# Nanobody substitutions against a bacterial threonine transporter

The target is a bacterial threonine transporter, or possibly one domain of it. Its site combines helical residues, including Trp126, Asp129, Thr130, Glu138 and Tyr142, with loop residues at 52–55 and 133–135.

Target sequence: MTDTITQSSPFNSALETGLRSVAILAEACPDEFDLRRLLYFDYLVVHSSDADGPDSLHPNTPLRNGELLVRRGIIERGLLLFIGRSLVERHARADGIFYAASDGAGPFLECLQSAYSQTLRERAAWALDTFGSLDDDELKSYFDARFERWTREFQAVQQPPELQL

Starting nanobody: QVQLVESGGGLVQAGGSLRLSCAASGRNFEILMNGWFRQAPGKERDIVAAISWIRGRAYYADSVKGRFTISRDNAKNTVYLQMNSLKPEDTAVYYCNAFIRDLESREIEYSWGQGTQVTVSS

A model of the two together, with the target as the first chain:
Amino acid sequence: MTDTITQSSPFNSALETGLRSVAILAEACPDEFDLRRLLYFDYLVVHSSDADGPDSLHPNTPLRNGELLVRRGIIERGLLLFIGRSLVERHARADGIFYAASDGAGPFLECLQSAYSQTLRERAAWALDTFGSLDDDELKSYFDARFERWTREFQAVQQPPELQL
Amino acid sequence: QVQLVESGGGLVQAGGSLRLSCAASGRNFEILMNGWFRQAPGKERDIVAAISWIRGRAYYADSVKGRFTISRDNAKNTVYLQMNSLKPEDTAVYYCNAFIRDLESREIEYSWGQGTQVTVSS
């Protein structure tokens, strides 16, 4: 058994996703996000070009209905990793569980000097600039409209066009 | 209902400059983000630049960094693209878009302009 195989497992996926959550929450400071809001922003950060933004971190992955729901568990595991490192705080509020960047999150992110980490921080900034003032209902409407459009376009390609007189 | 109108396109020599404008008009709206895109013949529409309305942060495609500058005038609901050191490769139809919140209905919509032609000759 090699360290590479272990490191490429679900733990590595949760670590990468948790790092993105730290970047999102640091940019959102002092606002707190619940898990659903983090799910939307994680998608926007990775697939920014699909939302008419800068070049995506991970191109060629079209938005699909149900994909966001599958990623919820990975984000939650990523948050647990960074809560354990005191970079994310978990807060129980009257209307649910919320997450916030700790005071250490900004300095931690600034210590990451790779081109990828700098691009990640730029994408988090863009996502919060564009979508950060939307409430959860507005975000849901935005994503539902894009999923519905893709679904209709996919179905139209697979069916003959209706003839009109 | 919000409408976007681009202006400022035209024919210019290589090395020259142009300034594009995109004015938004309508009632009870808030612009969240503006973008400039371009489409050359036979190519896909590509992002050129974007600017957030709240924070004023600008984003650029690598191909235009250092040559193009996006800016805004909040009082006029207008975004600008200053294009310097133009090259023949910059020849395209330039489109403005805006990500808009309707303040009355709370609906979120994208709006696109009709486009303005930019032609850069050798």

All structures and changes in binding here are computed, not measured. Numbering runs sequentially along each chain, and every substitution is in the nanobody, whose binding loops are CDR1, CDR2 and CDR3.

## Mutant 1

Problem: What does Asn97 to Asp, in CDR3, do to the starting design?

Solution: The model makes binding much less likely and cannot place the mutant reliably. Asn97 only grazes the target's Asp52, but a negative charge there probably repels it.

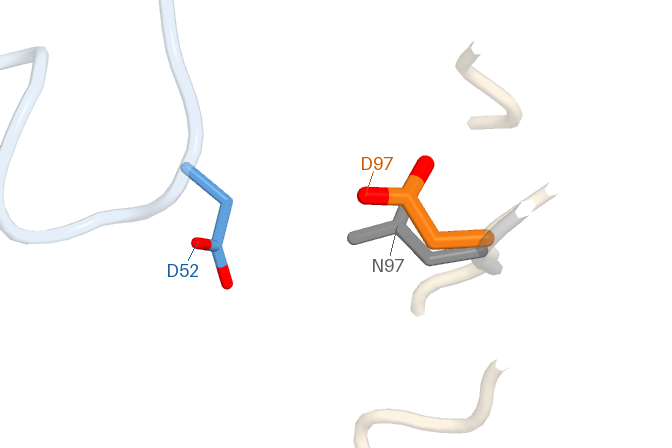
Asn97 to Asp, overlaid on the earlier pose by target Asp52, with the old side chain gray, the new orange and target residues blue. In every panel, a dashed line is a polar contact in that particular model; some don't hold up in repeat predictions, and the text doesn't count them.

## Mutant 2

Problem: How does Arg101 to Ile, in CDR3, fare?

Solution: Predicted binding becomes far less likely. Arg101 hydrogen-bonds to the target's Ser133 and forms a salt bridge with its Glu138. Isoleucine can do neither, which may explain why no dependable pose emerges.

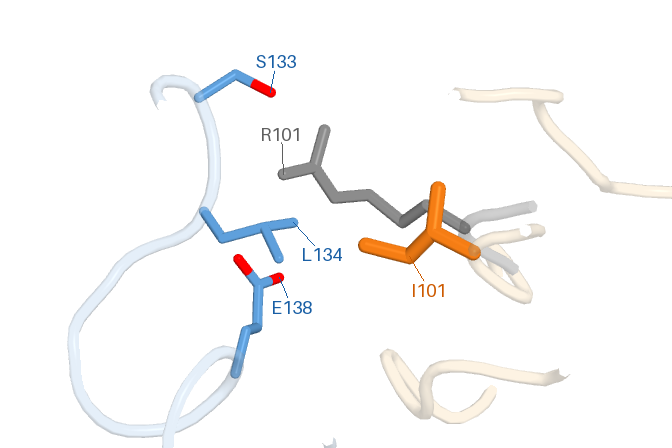
Arg101 to Ile, with target Ser133, Leu134 and Glu138.

## Mutant 3

Problem: What follows from Tyr59 to Leu, in CDR2?

Solution: This mutant is much less likely to bind, by the model, and its placement is uncertain. Tyr59 rests against the target's Glu122 and Trp126, hydrogen-bonding to Asp129 and the Trp126 backbone. Leucine lacks the ring and hydroxyl that seem to anchor it.

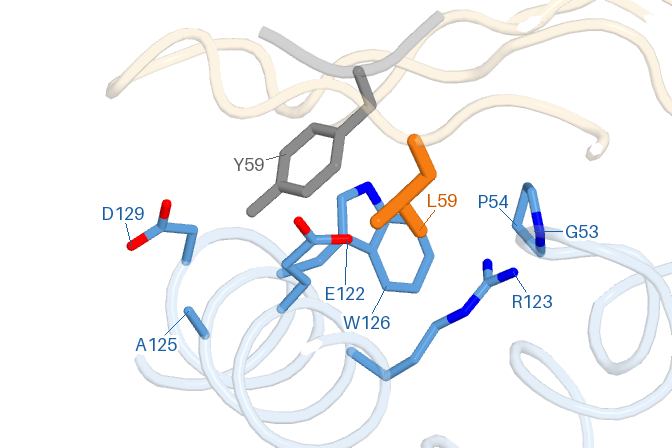
Tyr59 to Leu, with target Glu122, Trp126 and Asp129.

## Mutant 4

Problem: What about Tyr110 to His, in CDR3?

Solution: The model rates it more likely to bind, so it becomes the running best. Tyr110 touches the target's Asp52 and hydrogen-bonds to its Ala51 backbone. His110 instead contacts and hydrogen-bonds to both Asp52 and Tyr142, suggesting that its smaller ring, with two nitrogens, links these polar groups better.

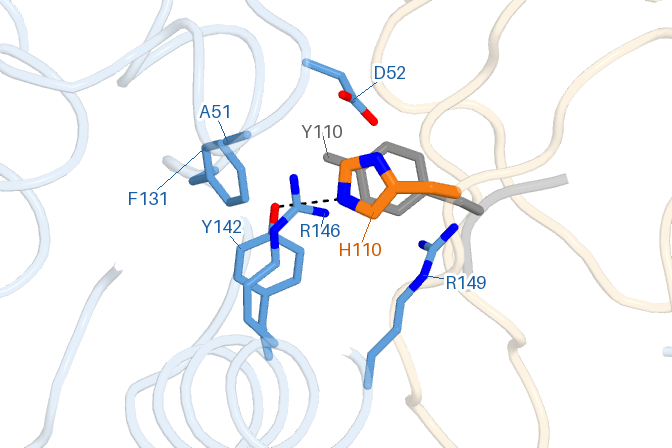
Tyr110 to His, with target Ala51, Asp52 and Tyr142.

## Mutant 5

Problem: With His110 carried forward, what does Met33 to Ala do in CDR1?

Solution: The modelled chance of binding falls sharply, and no clear pose remains. Met33 lies against the target's Trp126 and Thr130, a surface that alanine is probably too short to cover.

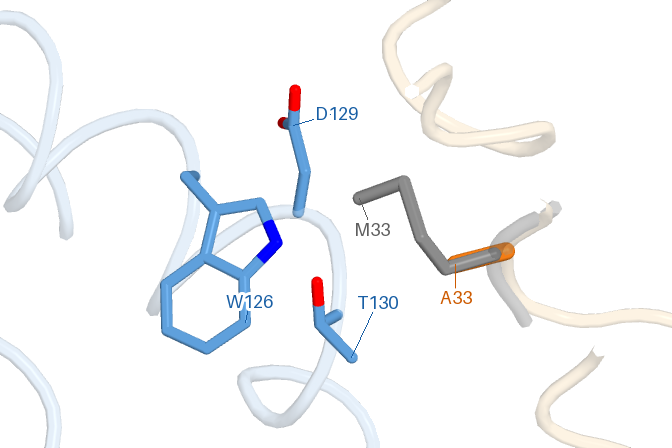
Met33 to Ala, overlaid on the earlier pose by target Trp126 and Thr130.

## Mutant 6

Problem: How does the model judge Leu32 to Thr, in CDR1?

Solution: It finds binding far less likely, with no trustworthy placement. Leu32 merely brushes the target's Asp129, Thr130, Ser133 and Leu134, so contacts explain little. Its hydrophobic bulk may support the loop.

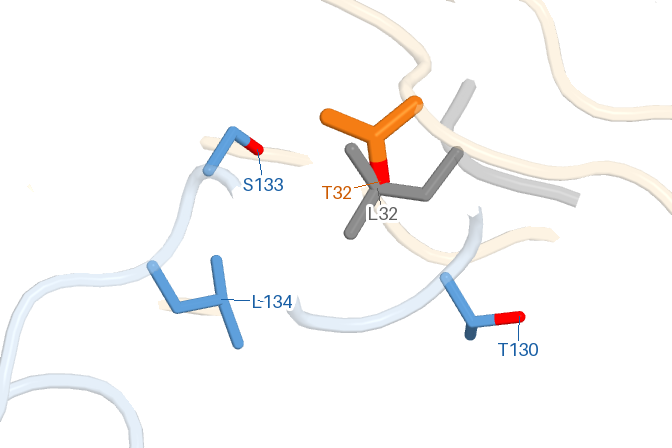
Leu32 to Thr, with target Thr130, Ser133 and Leu134.

## Mutant 7

Problem: What is the effect of Phe99 to Tyr, in CDR3?

Solution: By the model, the mutant is much less likely to bind. Phe99 contacts the target's Asp52, Trp126, Thr130 and Phe131. Tyr99 keeps the last two, touches Tyr142 and hydrogen-bonds to the Ala51 backbone. Meanwhile the nanobody's His110 stops packing against Tyr142, hinting that the added hydroxyl crowds this spot.

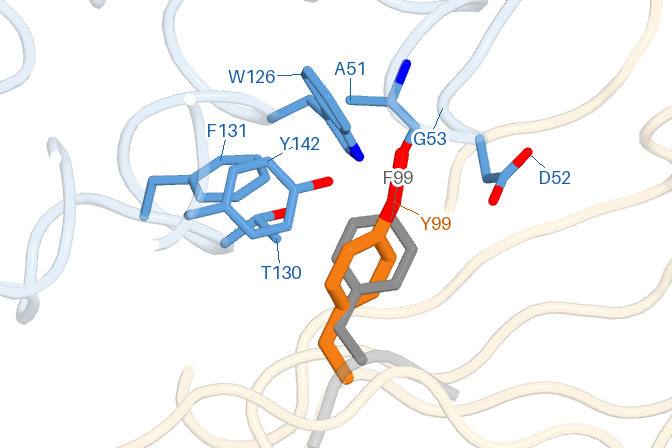
Phe99 to Tyr, with target Ala51, Thr130, Phe131 and Tyr142.

## Mutant 8

Problem: How does His110 to Met, in CDR3, compare with the running best?

Solution: It is predicted to be far less likely to bind. Methionine touches only the target's Arg146, and losing histidine's hydrogen bonds to Asp52 and Tyr142 is the probable cost.

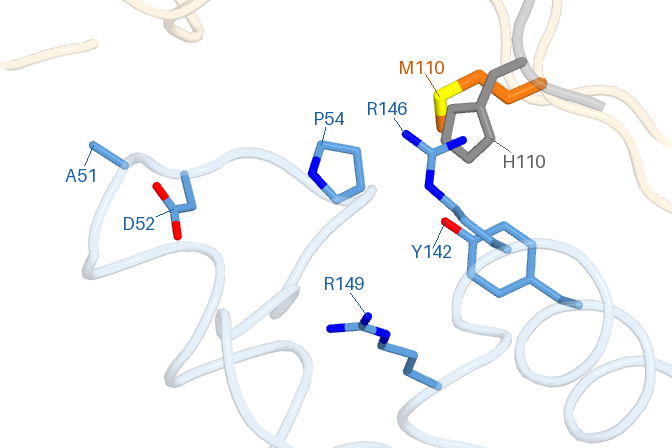
His110 to Met, with target Asp52, Tyr142 and Arg146.

## Mutant 9

Problem: What happens with Ser52 to Asn, in CDR2?

Solution: Binding looks much less likely to the model, which settles on no pose. The nanobody's Ser52 sits against the target's Asp129 and hydrogen-bonds to it. Asparagine is also polar, but may be too long for the gap.

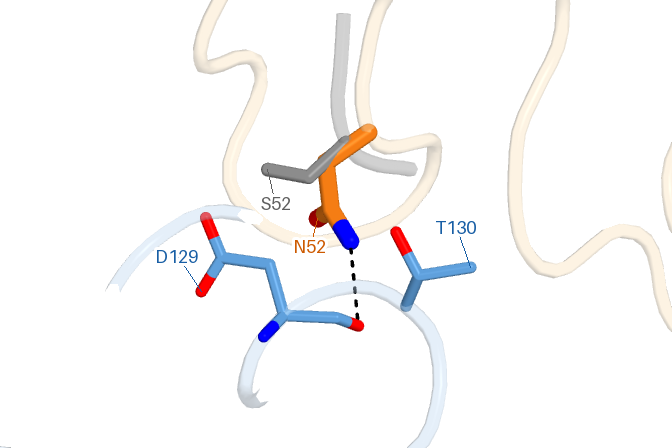
Ser52 to Asn, with target Asp129 and Thr130.

## Mutant 10

Problem: What comes of Tyr59 to Ala, in CDR2?

Solution: The predicted likelihood of binding drops steeply, leaving the pose undefined. Here Tyr59 lies against the target's Trp126 and hydrogen-bonds to Asp129 and the backbone of Ala125 and Trp126. Alanine, like leucine, presumably cannot replace that network.

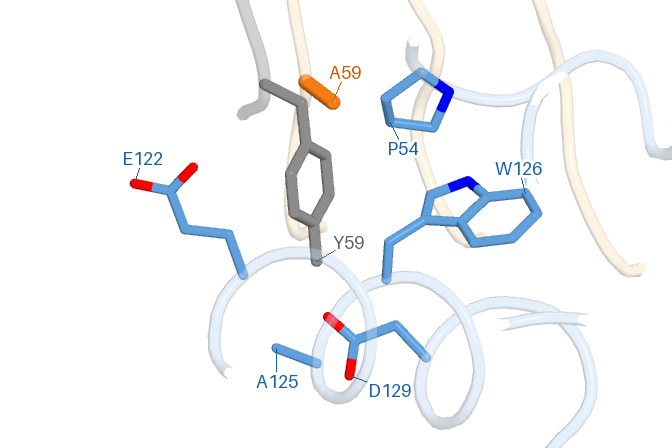
Tyr59 to Ala, with target Ala125, Trp126 and Asp129.

## Mutant 11

Problem: How does Met33 to Leu, in CDR1, turn out?

Solution: The mutant is far less likely to bind, by the model. Leucine keeps the contact with the target's Thr130 but loses Trp126. Taken with alanine, this suggests that methionine's flexible reach matters.

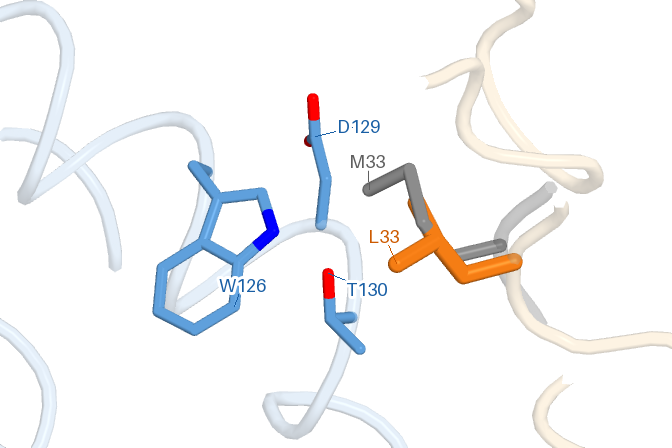
Met33 to Leu, with target Trp126 and Thr130.

## Mutant 12

Problem: What does Leu32 to Ile do in CDR1?

Solution: The modelled likelihood of binding is about unchanged, and the running best keeps Leu32. Isoleucine trades leucine's glancing contacts for packing against the target's Thr130, while other contacts shift both ways. Matching size and hydrophobicity may be enough here.

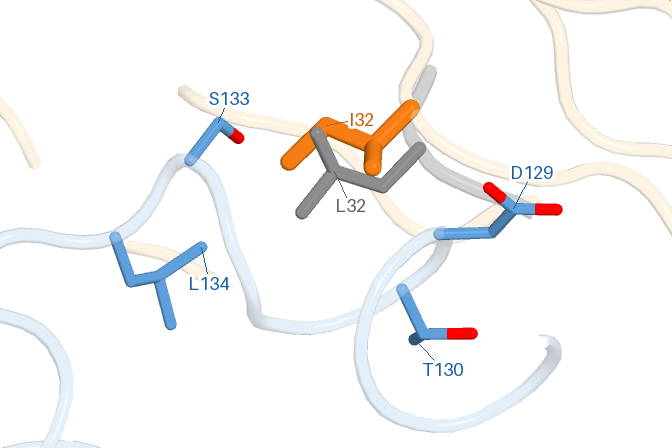
Leu32 to Ile, with target Thr130 and Leu134.

## Mutant 13

Problem: What is the result of Phe99 to Thr, in CDR3?

Solution: Binding becomes more likely, by the model, and this mutant is the new running best. Of phenylalanine's target partners, Thr99 keeps only Thr130, but the nanobody's Asn97 gains a hydrogen bond to the target's Asp52. A smaller side chain may make room for that bond, consistent with the crowding inferred for tyrosine.

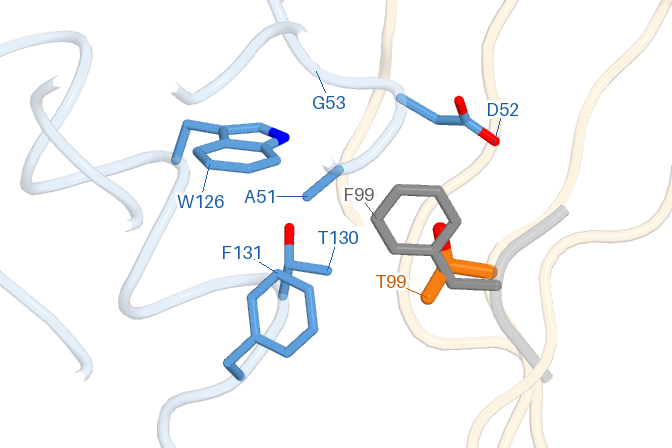
Phe99 to Thr, with target Asp52, Trp126, Thr130 and Phe131.

## Mutant 14

Problem: With Thr99 and His110 carried forward, how does Ile108 to Val fare in CDR3?

Solution: The model finds it much less likely to bind and cannot position it with confidence. Ile108 nestles against the target's Leu134 and Tyr142. Valine, one carbon smaller, may leave that hydrophobic patch underfilled.

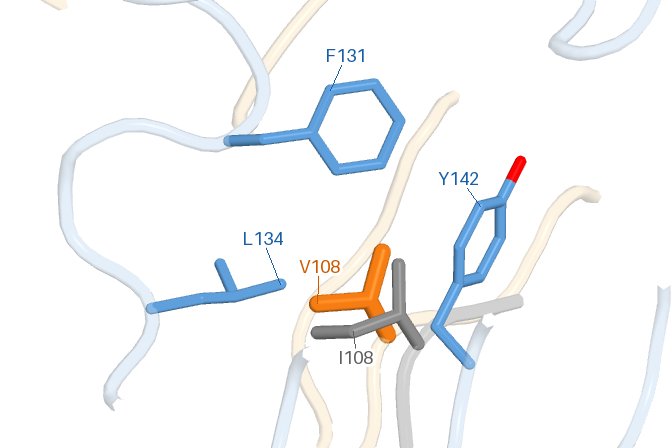
Ile108 to Val, overlaid on the earlier pose by target Leu134 and Tyr142.

## Mutant 15

Problem: What does Tyr59 to Leu, in CDR2, do on this background?

Solution: Predicted binding is again far less likely, with no reliable pose. Tyr59 now touches the target's Pro54, Glu122, Ala125 and Trp126 and retains its hydrogen bonds. The substitutions in CDR3 apparently do not lessen the need for it.

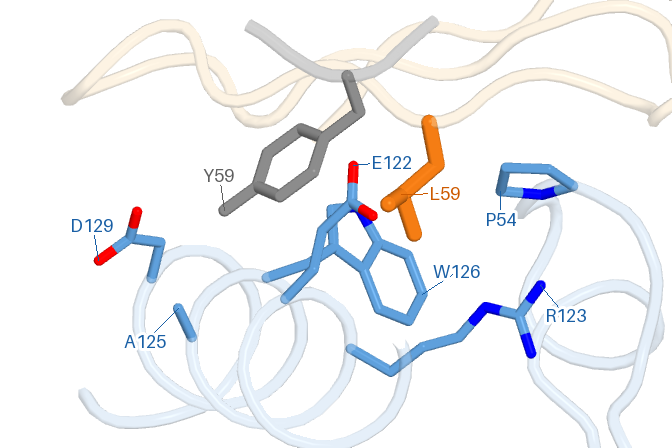
Tyr59 to Leu, with target Pro54, Glu122, Ala125, Trp126 and Asp129.

## Mutant 16

Problem: What about Arg106 to Trp, in CDR3?

Solution: A much lower chance of binding is computed, and the placement is unresolved. Arg106 forms a salt bridge with the target's Glu138. Bulky, uncharged tryptophan probably suits this acidic patch poorly.

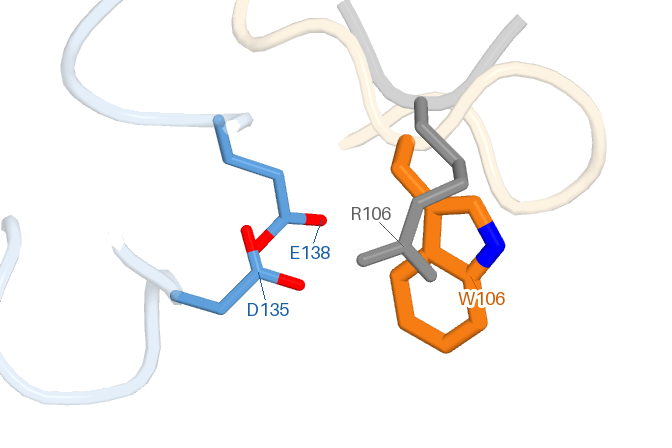
Arg106 to Trp, overlaid on the earlier pose by target Asp135 and Glu138.

## Mutant 17

Problem: What follows from Leu32 to Val, in CDR1?

Solution: By the model, binding is far less likely. Val32 packs against the target's Thr130, where leucine only brushes it, but the nanobody's Thr99 loses that contact, and His110 stops packing against the target's Ala51 and Tyr142. Since isoleucine also touches Thr130 and is tolerated, the trouble may be the smaller size that valine shares with threonine.

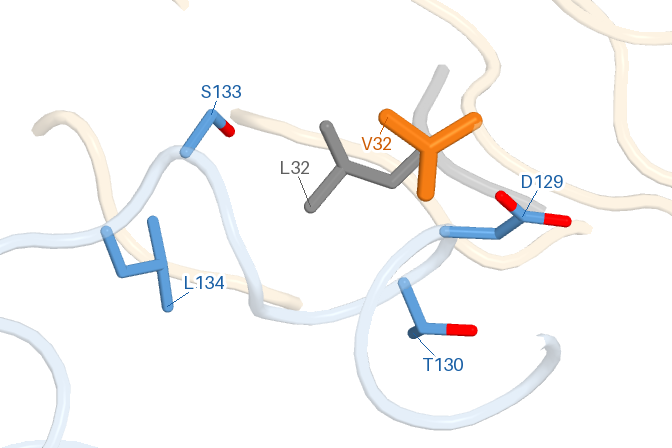
Leu32 to Val, with target Thr130 and Leu134.

## What the target wants

The overall best is mutant 13, carrying Tyr110 to His and Phe99 to Thr. By the model, it is much more likely to bind than the starting design, and its interface is confidently predicted.

Final nanobody: QVQLVESGGGLVQAGGSLRLSCAASGRNFEILMNGWFRQAPGKERDIVAAISWIRGRAYYADSVKGRFTISRDNAKNTVYLQMNSLKPEDTAVYYCNATIRDLESREIEHSWGQGTQVTVSS

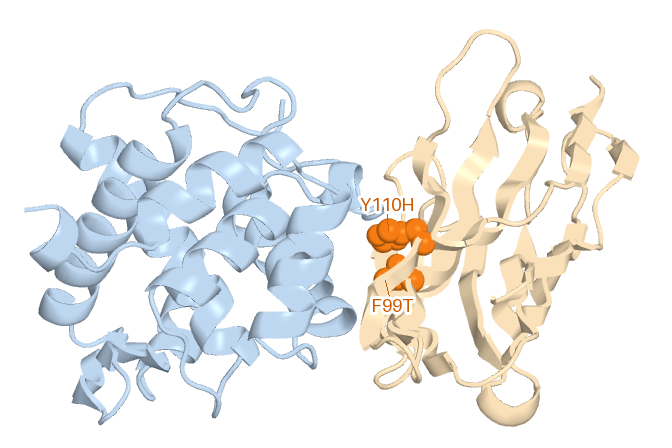
The final complex, with the target pale blue, the nanobody pale orange and the substituted side chains as orange spheres.

The predictions favor meeting this acidic site with positive charges and hydrogen-bond donors. The nanobody's Arg101 and Arg106 pair with the target's Glu138, and its Arg55 and Arg57, never varied, pair with Glu27 and Asp129. Target Asp129 also takes hydrogen bonds from a compact serine at nanobody position 52 and a tyrosine at 59. Around the target's Asp52, the model prefers neutral asparagine at 97, histidine at 110 and a small threonine at 99.

Hydrophobic positions appear sensitive to size and shape. The model favors methionine at 33 against the target's Trp126 and Thr130, isoleucine at 108 against its Leu134 and Tyr142, and leucine or isoleucine at 32. The predictions argue against shortening these side chains, enlarging those at 52 or 99, stripping away the polar groups at 59, 101, 106 or 110, or placing a negative charge beside the target's Asp52.